# Tuning a minibinder for a Succinatimonas oxidoreductase

The target is an oxidoreductase of the short chain dehydrogenase/reductase family from Succinatimonas.

Target sequence: MDKKLAVIVGVGPLLGKHLGLEFASLGFDVVLIARNEVSLKRFKQEFDERKYNAYIYTADCSDFLSLDKTFDLIVKEHGIPNVFIYNTGITTADPQHLTSTDLERHFRVDTAAAYHLSAKLINDPRFKAIHGTLLFTGGGLATAPSAQYLPLSMDKAALRAMAYALNESLKKDGIYVGTVTVCDVIGKNSYYAPENIARDFYKLYETRSQVEIVH

Starting binder: VTDEEEAEMDLLAEEVAKERNKAYDEGKMTPEKRKASYPAMEEFTNGDGEYSPEQKALLKKALELLR

Folding the sequences together gives this model.
Amino acid sequence: MDKKLAVIVGVGPLLGKHLGLEFASLGFDVVLIARNEVSLKRFKQEFDERKYNAYIYTADCSDFLSLDKTFDLIVKEHGIPNVFIYNTGITTADPQHLTSTDLERHFRVDTAAAYHLSAKLINDPRFKAIHGTLLFTGGGLATAPSAQYLPLSMDKAALRAMAYALNESLKKDGIYVGTVTVCDVIGKNSYYAPENIARDFYKLYETRSQVEIVH
Amino acid sequence: VTDEEEAEMDLLAEEVAKERNKAYDEGKMTPEKRKASYPAMEEFTNGDGEYSPEQKALLKKALELLR
Repeated sequence: MDKKLAVIVGVGPLLGKHLGLEFASLGFDVVLIARNEVSLKRFKQEFDERKYNAYIYTADCSDFLSLDKTFDLIVKEHGIPNVFIYNTGITTADPQHLTSTDLERHFRVDTAAAYHLSAKLINDPRFKAIHGTLLFTGGGLATAPSAQYLPLSMDKAALRAMAYALNESLKKDGIYVGTVTVCDVIGKNSYYAPENIARDFYKLYETRSQVEIVH
Repeated sequence: VTDEEEAEMDLLAEEVAKERNKAYDEGKMTPEKRKASYPAMEEFTNGDGEYSPEQKALLKKALELLR
């Protein structure tokens, strides 16, 4: 096991891309997963220019069958990740007429898919053998909910609860689980620069001690 | 929006973030610039966002104000 692997789900131009850049700069091969192939190709070019090893895959976190196919292919081609990062959510403001179907659609992407993919790794003996790491991107809405973001608030709270529960239950397996709770808009200022937030994820990976960093 | 439009909006979001950081680092951030450019950033947290034409206009306006 000469090269460490990071798999990142939800790669946008800010936090997701900088999660990839942070781990790649620290010697990881990185797998970048997003819905938009055009964006992924542009991100891949940025990694290539830095001579980082990045591999891109498209997936839709609301479609668990296609998500499974893509994730299984990644594991086949690149091996079991040392660190798996779920950085996806539906972050748009609520519509005027929020429905229970909207809540279900949100939960599938914001929280359920994170567990779905994590469970595939947890149930793979290779992930336990390498003392794997699961990291989740949380949000301040988990503890400071907003009426303008009702499903996202619920789902960030659920994601946070999941991180704490899995951190406790997986200790006996040598699997570390952590979450970074981002309390304001990414890119708002220097403190919330995506580069600085991404360093918190590496700190969790490296130290493997606290369940949550509040940024 | 199309995949190409989303990728264009990715670039705009990166430029807004760069210009906001530059304004803070140079001591040129004003309450007006902060307020005007903040909403454009709120919706670009990862690669699974839902983009709208309103978001593109907000990003362009934020860049004009920041530069």

All structures and binding effects here are computed, and only experiments could confirm them.

## 1. A7Y

Problem: What does A7Y, a bulky ring in the binder's first helix, do?

Solution: The mutant is predicted to bind more weakly than the start. Neither docks reliably in the model, so contacts cannot explain why.

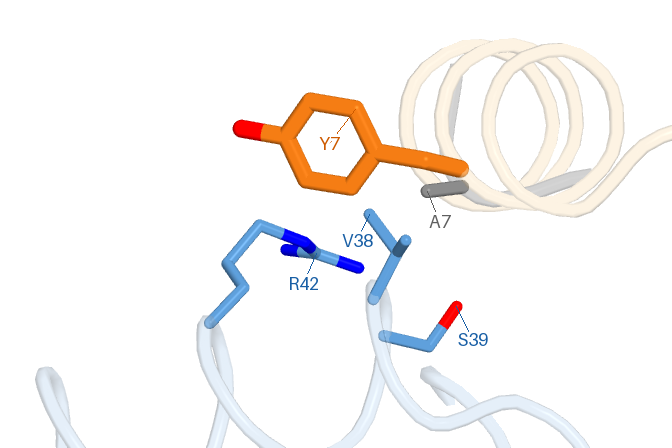
A7Y with target Val38, Ser39 and Arg42, showing the old side chain in gray, the new in orange and the target in blue. Here and below, any dashes link polar atoms that lie close in one sampled model; the description keeps to bonds found in a majority of the models.

## 2. Y24Q

Problem: How does Y24Q, trading a ring for an amide in the same helix, fare?

Solution: Expected affinity is about the same, and the binder's placement stays uncertain.

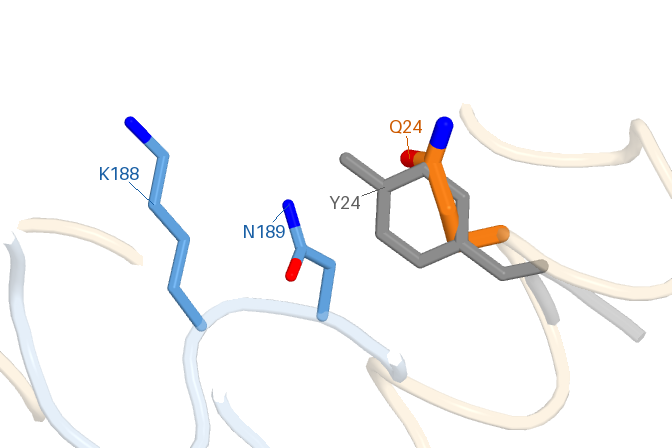
Y24Q with target Lys188 and Asn189.

## 3. G49D

Problem: What happens when G49D adds negative charge to a binder loop?

Solution: Predicted binding hardly moves, again with no dependable interface to interpret.

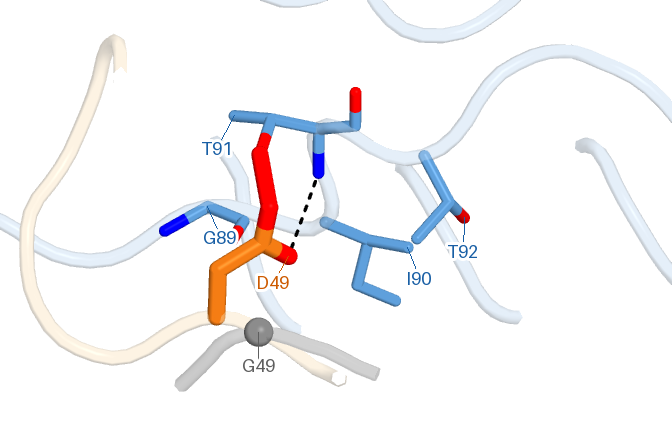
G49D with target Gly89, Ile90, Thr91 and Thr92.

## 4. M41Q

Problem: What follows from M41Q, which makes a site in the binder's second helix more polar?

Solution: The edit is predicted to impair binding. Lost hydrophobic character may be responsible, though neither structure is certain enough to tell.

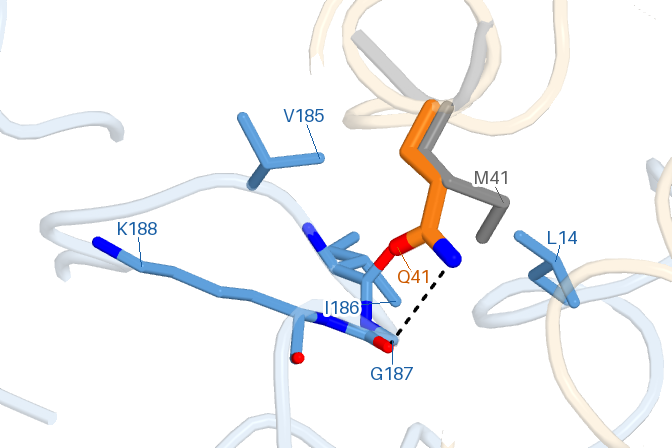
M41Q with target Leu14 and Val185 through Lys188.

## 5. G47D

Problem: How does the binder's loop respond to the carboxylate of G47D?

Solution: Computed affinity is essentially unchanged, and the docking remains unresolved.

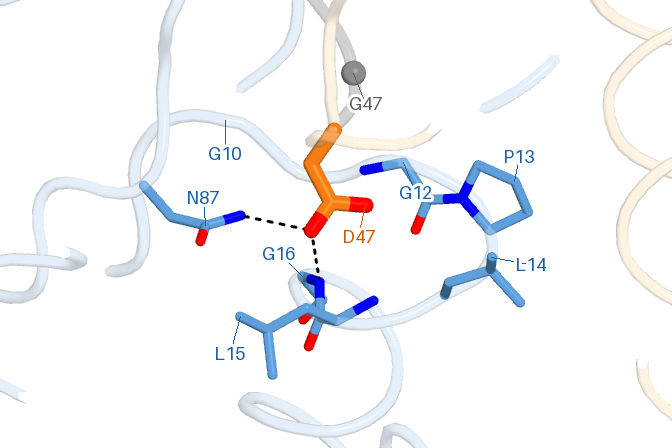
G47D with target Gly12, Pro13, Leu14 and Asn87.

## 6. G47Y

Problem: What about G47Y, an aromatic ring at that position?

Solution: This mutant is also predicted to bind much like the start, with no trustworthy contacts.

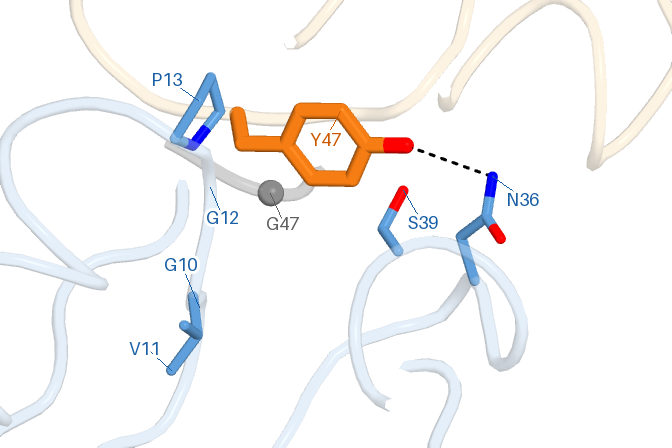
G47Y with target Gly12, Pro13, Asn36 and Ser39.

## 7. D10V

Problem: What does D10V, replacing a first-helix acid with a nonpolar branch, do?

Solution: It is expected to reduce affinity. Valine cannot form aspartate's side-chain hydrogen bonds, a possible cause that these uncertain structures cannot confirm.

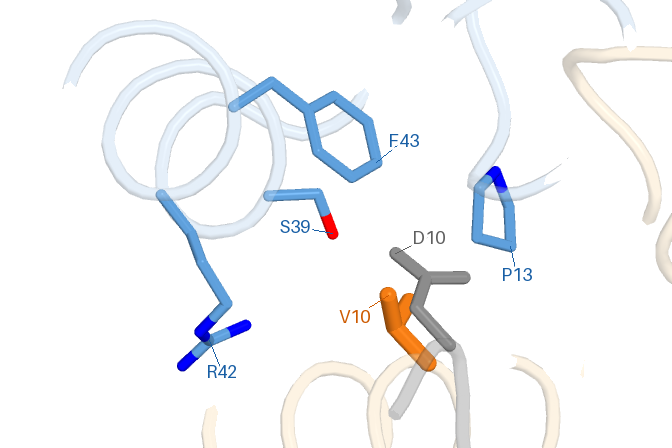
D10V with target Pro13, Ser39, Arg42 and Phe43.

## 8. G47P

Problem: What happens when G47P stiffens the binder's loop?

Solution: Predicted binding stays about level. The mutant does take a defined position, with its Pro47 against target Gly12, but the start remains the best design so far.

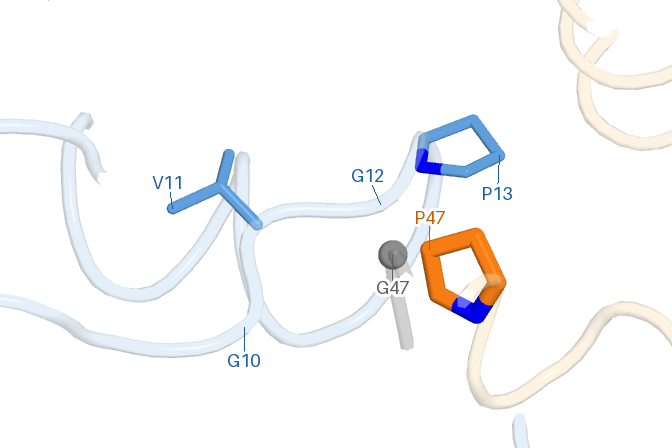
G47P with target Gly10 through Pro13.

## 9. R20V

Problem: How does R20V, swapping a long cation in the first helix for a short nonpolar group, fare?

Solution: The mutant is predicted to bind far more tightly and becomes the best design so far. Unlike the start, it docks clearly, although its Val20 only grazes target Gly187, Lys188 and Asn189. The benefit may therefore come from removing arginine, which could crowd this loop or repel Lys188.

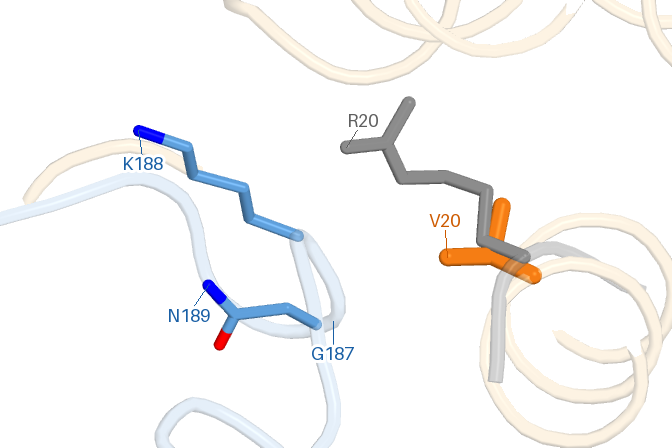
R20V with target Gly187, Lys188 and Asn189.

## 10. Y38D

Problem: With R20V in place, what does Y38D in the second helix do?

Solution: The modelled interface improves, and the edit is kept. Binder Tyr38 rests against target Val185 and Lys188, whereas Asp38 touches only Lys188, whose positive charge plausibly suits an acid. Binder Asp48 also gains contact with target Gly10, so the benefit may not be wholly local.

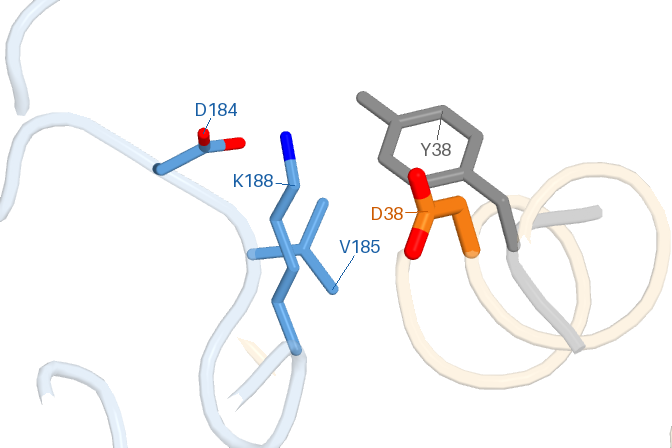
Y38D with target Asp184, Val185 and Lys188.

## 11. E6R

Problem: What happens when E6R reverses a charge early in the first helix of R20V+Y38D?

Solution: Expected affinity barely changes, so binder Glu6 stays. Its salt bridge to target Arg35 and hydrogen bond to target Asn36 vanish in the mutant, which sets a positive charge beside Arg35. The contacts do not explain this tolerance.

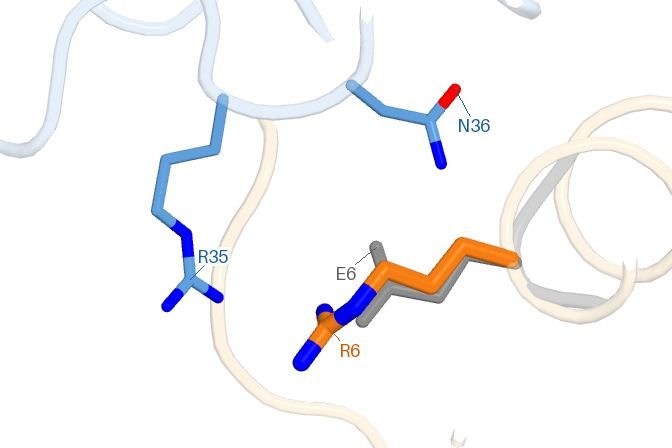
E6R with target Arg35 and Asn36.

## 12. D48L

Problem: How does D48L, making a binder loop residue hydrophobic, fare?

Solution: The modelled interface deteriorates, and the edit is dropped. Leucine still touches target Gly10 and Ala34 and adds Thr88, but loses aspartate's hydrogen bond to the backbone of target Arg35. The backbone of binder Gly49 also loses its bond to Arg35. Extra packing apparently cannot replace these polar links.

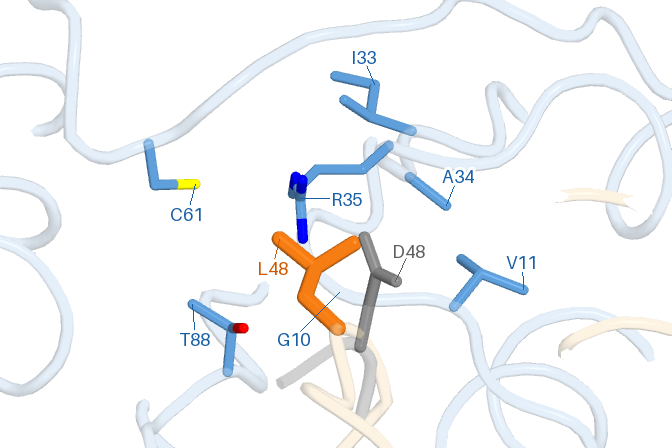
D48L with target Gly10, Ala34, Arg35 and Thr88.

## 13. M41R

Problem: What does M41R, adding positive charge to the second helix, do?

Solution: It is predicted to impair binding severely and is set aside. Binder Met41 touches target Leu14, while Arg41 meets Val185 instead, and binder Phe44 loses contact with target Pro13. Binder Val20 gains packing against target Lys188, and binder Asn46 a backbone hydrogen bond to target Asn87, without compensating. A charge probably suits this largely nonpolar patch poorly.

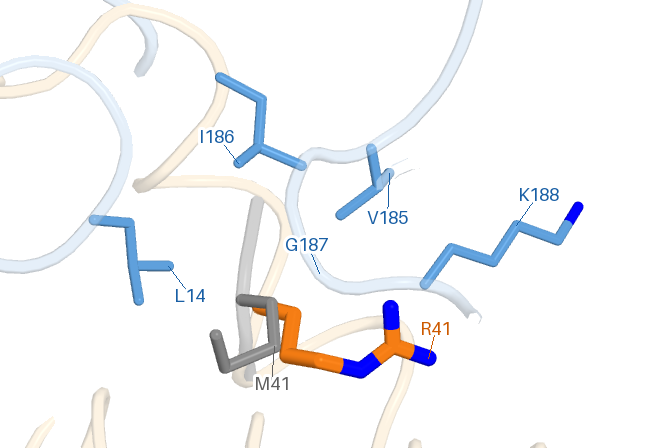
M41R with target Leu14, Val185 and Lys188.

## 14. M41L

Problem: What about M41L, a branched hydrocarbon at the same site?

Solution: This edit is expected to enhance affinity and joins the best design so far. The side chain's contact shifts from target Leu14 to Gly187. Meanwhile, binder Asp38 gains a salt bridge to target Lys188, and binder Glu42 settles against target Val185. Leucine may seat the helix better while preserving the nonpolar character that glutamine and arginine lack.

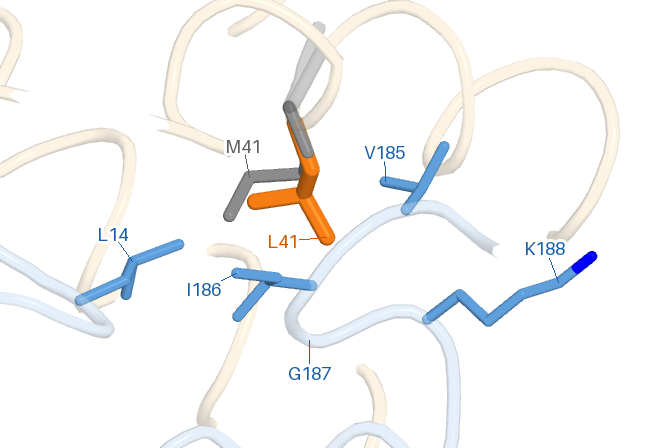
M41L with target Leu14, Val185, Gly187 and Lys188.

## 15. E14K

Problem: What happens when E14K reverses a charge midway along the first helix?

Solution: The mutant is predicted to bind far more weakly and is not kept. Binder Glu14 lies against target Pro13 and forms salt bridges with Lys17 and Arg42, despite the target's nearby Glu46. With lysine, the binder no longer docks reliably, probably because attraction to those basic residues turns into repulsion.

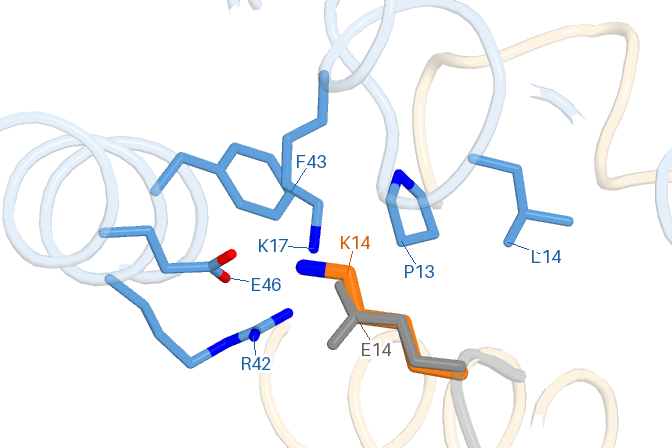
E14K laid onto the earlier design's pose, with target Pro13, Lys17, Arg42 and Glu46.

## What the target favors

The best design overall is R20V+Y38D+M41L, predicted to bind far more tightly than the start through a confidently modelled interface.

Its sequence: VTDEEEAEMDLLAEEVAKEVNKAYDEGKMTPEKRKASDPALEEFTNGDGEYSPEQKALLKKALELLR

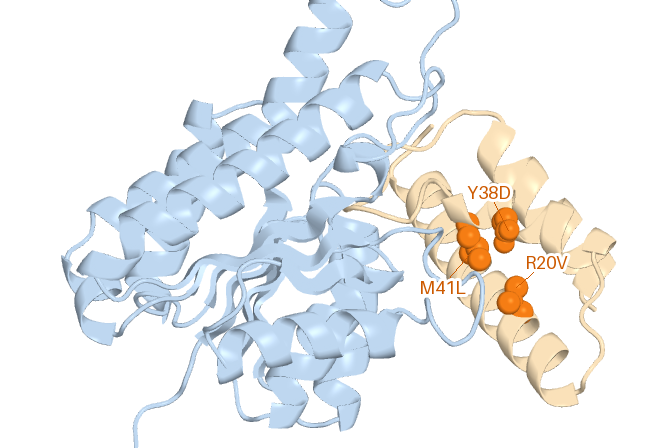
The final complex, with the target pale blue, the binder pale orange and side chains differing from the start as orange spheres.

On the binder's first helix, the predictions favor an acid at position 14, facing target Lys17 and Arg42. They prefer aspartate to valine at position 10, which hydrogen bonds to target Ser39 in the final model, and small, neutral valine to arginine at 20. On the second helix, they favor an acid at 38, beside target Lys188, and nonpolar leucine at 41.

In the binder's loop, Phe44 covers target Pro13 and Leu14, and Asn46 hydrogen bonds to target Lys156, though neither is tested by an edit. Binder Asp48 is favored over leucine, probably for its bond to the backbone of target Arg35.

Binder position 6 tolerates charge reversal, while the apparent freedom at 24, 47 and 49 is seen only in the poorly docked starting background. The predictions argue against positive charge at 14, 20 or 41, glutamine at 41, tyrosine at 7, and nonpolar replacements for the aspartates at 10 and 48.